Client: My target is a DNA helicase from Piscirickettsia, possibly just one domain of it: MSKIKSLKPFVHEITVDVQFSKKQAMHIRKLGQNLDLRVITPKAMVRLGEQLFTAKLISAIDLMSLLQPGFNQNYGEVAAQMGMQLKQPPALMNAIQFYYESWQKKIRQKDVNSQQKLLARREYHLMLALQKSLGLPVDGKMIQAKKTVIEDL

The starting design is a 90-residue minibinder: SYAFIFAIIAYIFAFVTRRERSKDPADKKFADDVINEFFEGLKAKLKKVTDKKDKKAVKKELKKNVKAGKKKYPSEHLDELLEIIDEYLA

Predicted complex (target, then binder):
């Protein structure tokens, strides 16, 4: 008898460490073979997130992290219906640096609880794990990163 | 702040709308899978709303948003969403 296996929910299985097996990393590399998270559009982040979720390589919480930068651009009608603030999407971003800085900002905020801080850290580690799976450097803050787009959370 | 809970609701609406507009069975399945995972995430976050005053306020605001969206896009998923809200913020 096997337990029903599902993607891990938010509650008791949110971990900060994100790891992909060798087989999973090869699949990620195939899906993202033309992508570099240091230089990516929010729209490409959305597309990657959807592909990874469809392939069962990430859960909904991780999908949400990848959708976040491009949410208004790709779901703008729904965002407007929900009364969400529509922001101009960044043209090009260093996603690794974006989530690193987002995490660092949140750990300094007094009104952010521990679960929110853990999620922010996981988002950064997800970018690291994805970039490593793509076979690319994770050093997104070097001077060669001539453009960094930070989307406010 | 309960902003993350409302963000989950927004994502649910996005995929409900996508699901209902789609004519591709594979795309409908994708949306269903995403919605069901967000339901589990929502349940987890709602369980952490323990203060009676917060429960009442969050419940009222969530139901207002869901009912407004349901009027525009009737869906079994939104019926299920209302049930989850009622159960977990009782």
């Amino acid at each position: 008898m096997s337990k029903i296996k599902s993607l891990k929910p938010f509650v008791h299985e949110i971990t900060v460490d994100v790891q992909f097996s060798k087989k999973q990393a090869m699949h990620i590399r195939k899906l993202g073979q033309n992508l570099d998270l240091r230089v990516i559009t929010p729209k490409a982040m959305v597309r990657l997130g959807e592909q990874l979720f469809t392939a069962k390589l990430i859960s909904a919480i991780d999908l949400m992290s990848l959708l976040q930068p491009g949410f208004n651009q790709n779901y703008g009608e729904v965002a407007a219906q929900m009364g969400m603030q529509l922001k101009q999407p960044p043209a090009l971003m260093n996603a690794i640096q974006f989530y690193y800085e987002s995490w660092q900002k949140k750990i300094r905020q007094k009104d952010v609880n521990s679960q929110q801080k853990l999620l922010a850290r996981r988002e950064y580690h997800l970018m690291l794990a994805l970039q490593k799976s793509l076979g690319l450097p994770v050093d997104g803050k070097m001077i060669q990163a001539k453009k960094t787009v930070i989307e406010d959370l | 702040s309960y902003a993350f809970i409302f963000a989950i609701i927004a994502y649910i609406f996005a995929f409900v709308t996508r699901r209902e507009r789609s004519k591709d069975p594979a795309d409908k399945k994708f949306a269903d899978d995403v919605i069901n995972e967000f339901f589990e995430g929502l349940k987890a976050k709602l369980k952490k709303v323990t203060d009676k005053k917060d429960k009442k306020a969050v419940k009222k605001e969530l139901k207002k948003n869901v009912k407004a969206g349901k009027k525009k896009y009737p869906s079994e998923h939104l019926d299920e969403l209302l049930e989850i809200i009622d159960e977990y913020l009782a």

How does it sit?

Consultant: All structures and binding effects here are computed, with no experimental measurements behind them. The binder's first two helices cover a mostly helical, hydrophobic surface. On helix 1, F4, Y11, F13 and F15 lie across target M64, L67, F71, V78 and M82. On helix 2, F30, V34 and E37 gather around target F53. Binder R18 and R21 form salt bridges with target E50 and E77. This is our first baseline.

Client: What does a round with A10V and K48L do?

Consultant: Computed binding is about level, so the baseline stays. On helix 1, A10 touches target M84, and valine also reaches F71, A79 and M82, without evident benefit. Position 48, on helix 2, has no stable target contact either way.

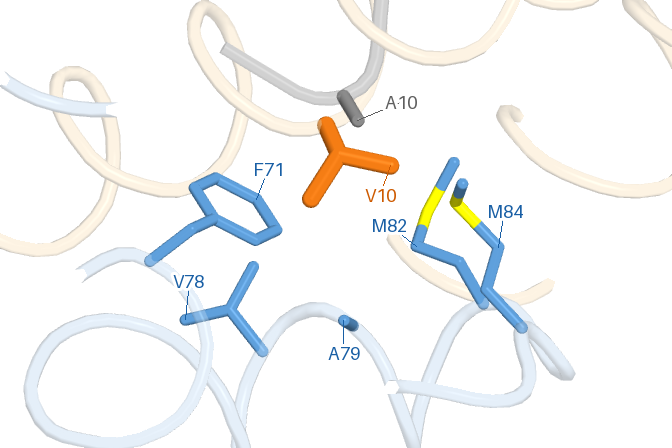
A10V beside target F71, V78, A79, M82 and M84, with the old side chain gray, the new one orange and target residues blue. Each close-up shows one of several predicted models, with close polar atoms joined by dashes; only those that persist from model to model count as bonds in the text.

Client: And F30L?

Consultant: Computed binding goes up, and F30L joins the baseline. Leucine keeps this helix 2 position against target E50 and F53, so the smaller side chain may simply fit more comfortably. Elsewhere, binder F4 and K45 pick up target L153.

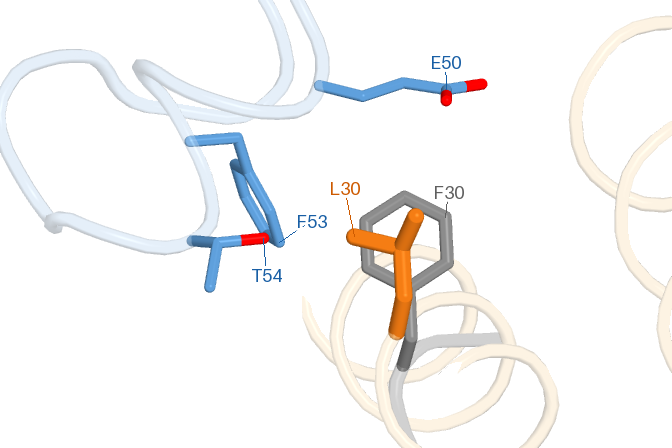
F30L with target E50, F53 and T54.

Client: What about K45Q?

Consultant: The prediction hardly moves, and K45 stays. This helix 2 lysine pairs with target D152 and leans on L153, whereas glutamine only grazes Q115. Binder K48 gains a hydrogen bond to target Q115, while binder F4 loses L153. The salt bridge appears dispensable.

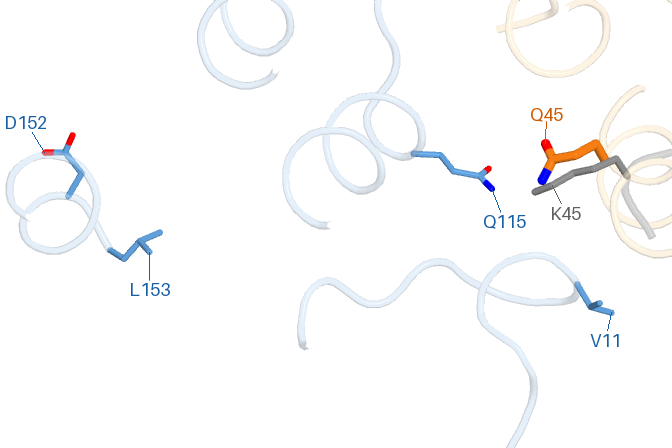
K45Q with target V11, Q115, D152 and L153.

Client: How does A10L fare?

Consultant: It is expected to be a weaker binder, so alanine stays. In this baseline A10 meets target M82; leucine adds F71, V78, A79 and M84. Since valine is tolerated, leucine may exceed the available room. More contact need not mean a better fit.

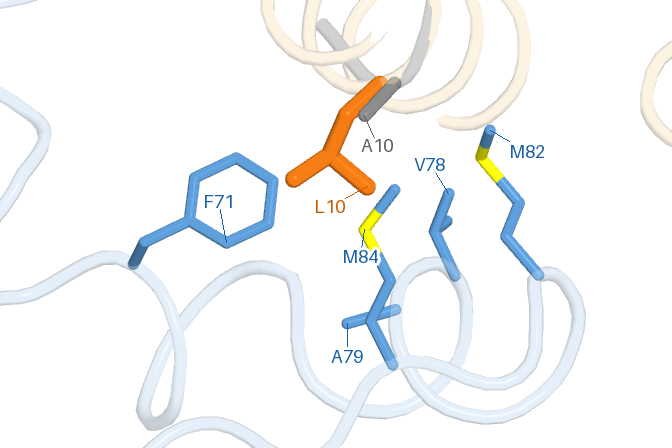
A10L among target F71, V78, A79, M82 and M84.

Client: And F4Y with N65S?

Consultant: Computed binding goes down, and neither is kept. F4, on helix 1, rests against target I61, M64 and L153. Tyrosine keeps M64 but trades the others for L119, and binder K45 also loses L153. On helix 3, the shorter serine scarcely reaches target M82, which asparagine contacts. Either replacement could be responsible.

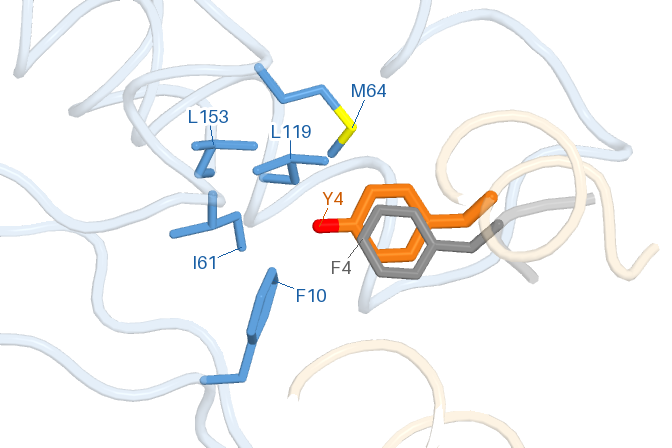
F4Y with target F10, I61, M64, L119 and L153.

Client: What happens with V34R?

Consultant: Computed binding falls sharply, so valine stays. From helix 2, V34 nestles against target F53 and L63, while the variant cannot be placed reliably. A long, charged side chain probably suits that hydrophobic patch poorly.

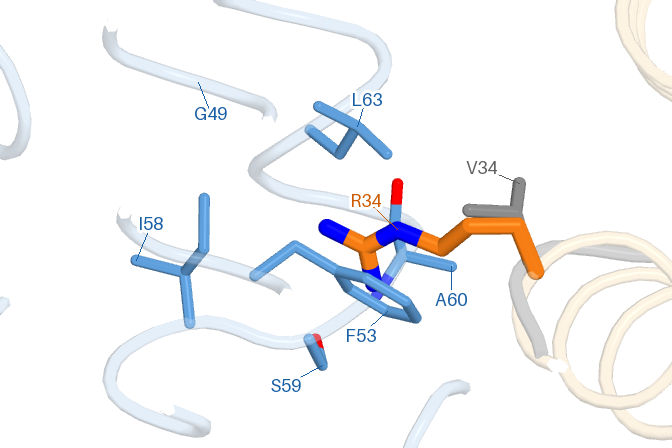
V34R overlaid on the baseline's pose, near target F53, A60 and L63.

Client: How about L30R and Y88M together?

Consultant: That is expected to be a much weaker binder and is set aside. Binder L30 contacts target E50 and F53, and Y88, on helix 4, contacts target I4. The variant's placement is uncertain. Arginine might seem a partner for E50, but losing leucine's hydrophobic fit may matter more, though this round cannot separate the replacements.

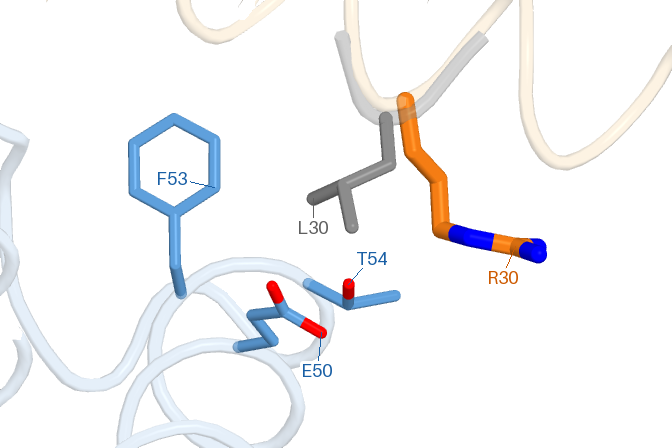
L30R overlaid on the baseline's pose, near target E50, F53 and T54.

Client: And F6Y with E37R?

Consultant: Computed binding drops steeply, leaving the baseline as it is. F6, on helix 1, only brushes target M82. E37, on helix 2, lies against target F53 and A60 and hydrogen bonds to the A60 backbone. Reversing its charge may disrupt that arrangement, but the variant has no trustworthy pose, and F6Y could contribute.

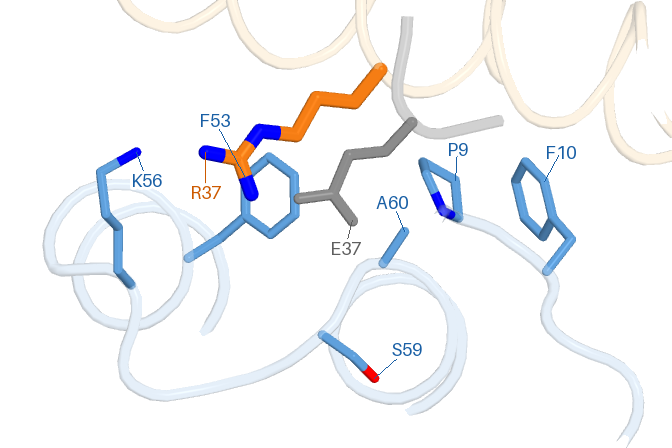
E37R with target F53, K56, S59 and A60.

Client: What do E37M and A44T give?

Consultant: A far weaker binder is expected, so both are dropped. A44, also on helix 2, sits just within reach of target V11, and the variant's contacts cannot be read with confidence. Methionine cannot reproduce glutamate's hydrogen bond. Both rounds replacing E37 suggest it matters, although neither isolates it.

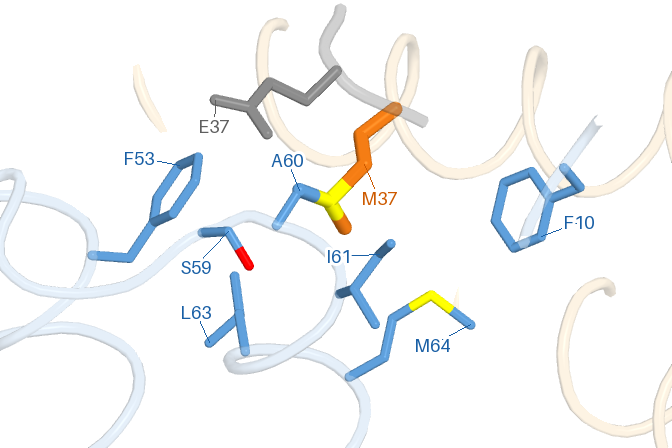
E37M with target F53, S59, A60 and L63.

Client: What about I9L with G69M?

Consultant: Computed binding goes up substantially, and both enter the baseline. Position 9, on helix 1, contacts target M82 before and after. Position 69, on helix 3, still only skims target Q81. The contacts don't explain the gain. Leucine and methionine generally favor helices more than isoleucine and glycine do, so a steadier binder is one possibility.

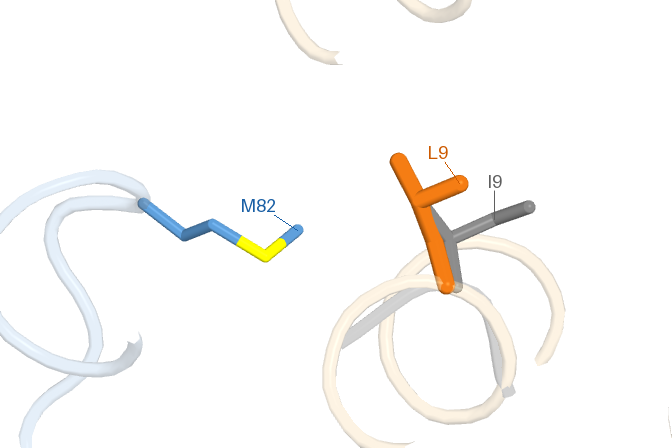
I9L beside target M82.

Client: And L30F on this baseline?

Consultant: Computed binding goes down, so leucine remains. Phenylalanine meets the same target residues, E50 and F53. Leucine is thus preferred in both backgrounds, perhaps for its shape.

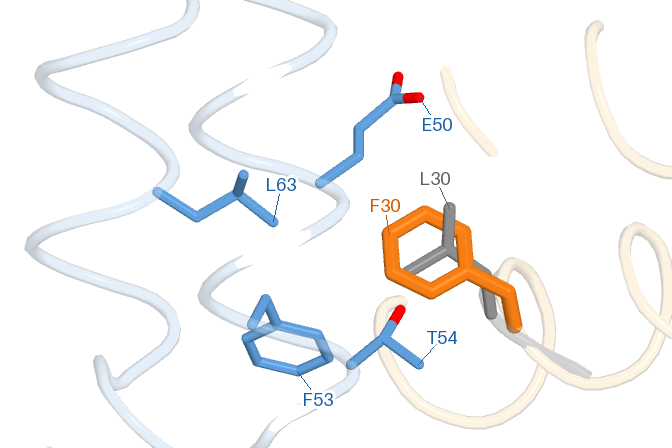
L30F with target E50, F53, T54 and L63.

Client: What does K45Q do here?

Consultant: It leaves computed binding essentially unchanged and is not adopted. Lysine now has only glancing contact with target D152 and L153, as glutamine does with F10 and Q115. Binder I8 and A44 gain target F10 and V11, respectively, while binder F4 loses I61. Position 45 looks peripheral.

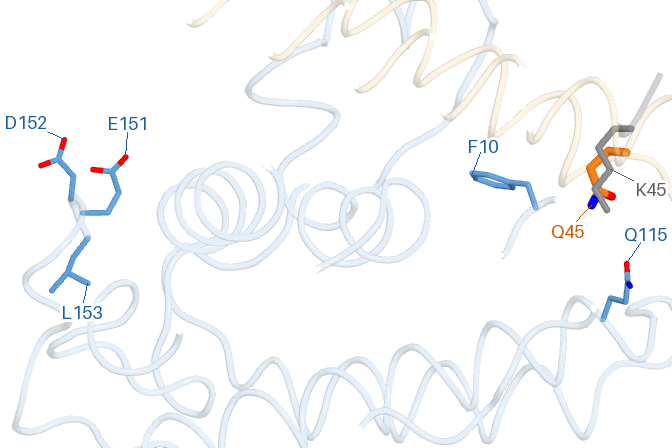
K45Q with target F10, Q115, D152 and L153.

Client: How does F15H do?

Consultant: It is expected to bind much more weakly, and F15 stays. The helix 1 phenylalanine presses against target L67, while histidine makes only faint contact with L63 and L67. A smaller, more polar ring probably covers these leucines poorly. New packing of binder I8 on target F10, and binder R18 on target E50, does not compensate.

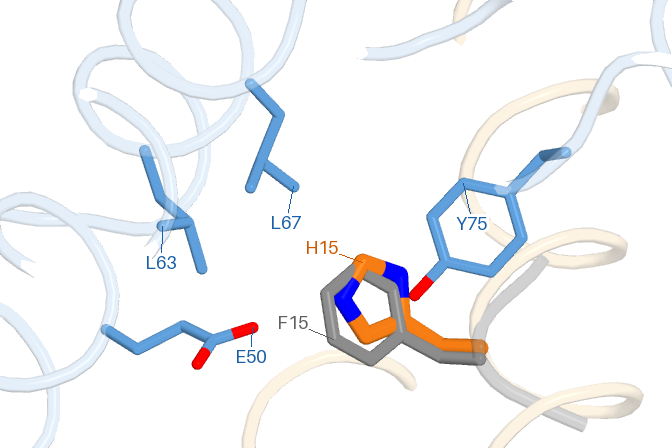
F15H with target E50, L63, L67 and Y75.

Client: And A90D?

Consultant: Computed binding holds steady, as does the baseline. Neither residue at the binder's tail end engages the target consistently, which may be why the charge is tolerated. Elsewhere, binder I8 gains target F10 and binder A10 loses target M84.

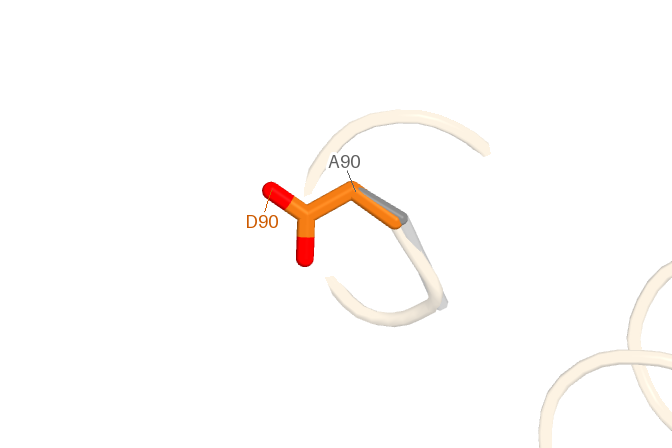
A90D, with no target residue close enough to be drawn.

Client: What about F4L with D33L?

Consultant: There is a large fall in computed binding, so neither carries forward. F4 spans target F10, I61, M64 and L153, whereas leucine hardly reaches M64. On helix 2, D33 lies against target F53, and leucine loosens that contact. Losing the broad aromatic ring is a plausible cause, but D33L may share the blame.

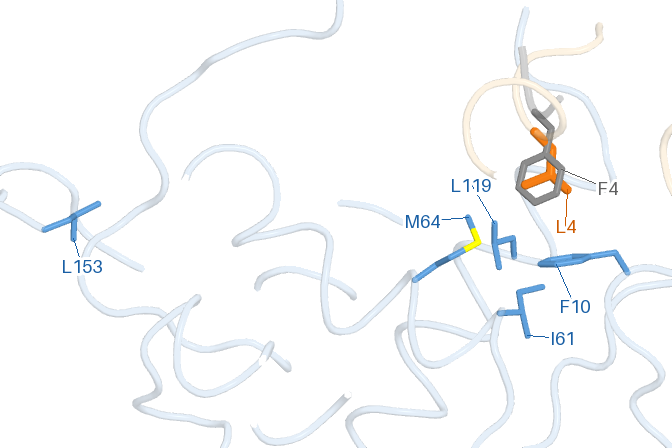
F4L with target F10, I61, M64, L119 and L153.

Client: And F38L with G41A?

Consultant: This is expected to be a much stronger binder and becomes the baseline. Both sit on helix 2. Leucine keeps F38's contacts with target A60 and M64 but gives up F10. G41 merely grazes target F10, whereas alanine settles against I61. Binder I8 gains target M64 as binder F4 loses it. Redistributed bulk may improve the fit, and alanine may steady the helix, but the credit belongs to the pair.

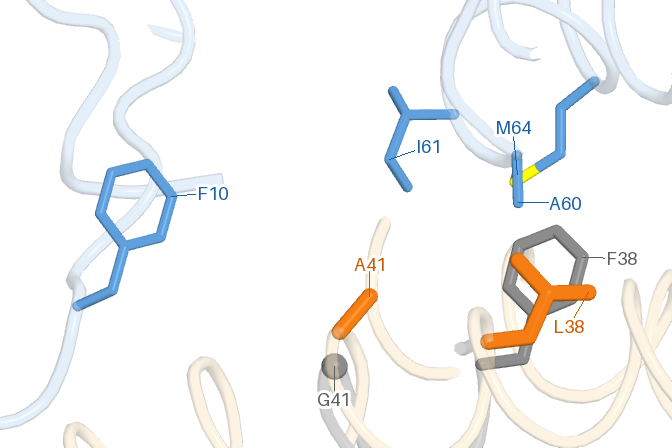
F38L and G41A with target F10, A60, I61 and M64.

Client: Which design ranks best overall?

Consultant: The one carrying I9L, F30L, F38L, G41A and G69M: SYAFIFAILAYIFAFVTRRERSKDPADKKLADDVINELFEALKAKLKKVTDKKDKKAVKKELKKNVKAMKKKYPSEHLDELLEIIDEYLA

Its computed binding is far above the start's, and its interface is confidently predicted.

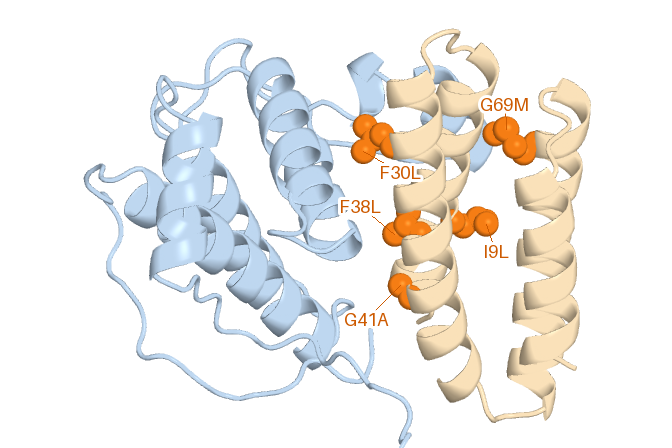
The whole final complex, with the target pale blue, the binder pale orange and side chains that differ from the start as orange spheres.

Client: So what does this target want from a binder?

Consultant: The predictions favor hydrophobic side chains of well-matched size. On helix 1, that means aromatic F4 against target I61 and L119, Y11 against M64, L67 and F71, and F15 against L67. Binder L9 and F13 cover target M82, alongside a small residue at position 10. On helix 2, they favor aliphatic L30 and V34 at target F53, and the L38 and A41 pair across A60, I61 and M64. M69, beside target Q81, is favored together with L9.

Polar contacts complete the modelled interface: binder E37 and Y11 bond to the target backbone at A60 and M64, binder R18 pairs with target E50, and binder R21, K72 and Y73 engage target E77. Of these, only E37 is varied here.

The predictions argue against arginine at binder position 34, histidine at 15, leucine at 10 and phenylalanine at 30. Less certainly, because those replacements come in pairs, they also discourage arginine at 30 and giving up F4 or E37.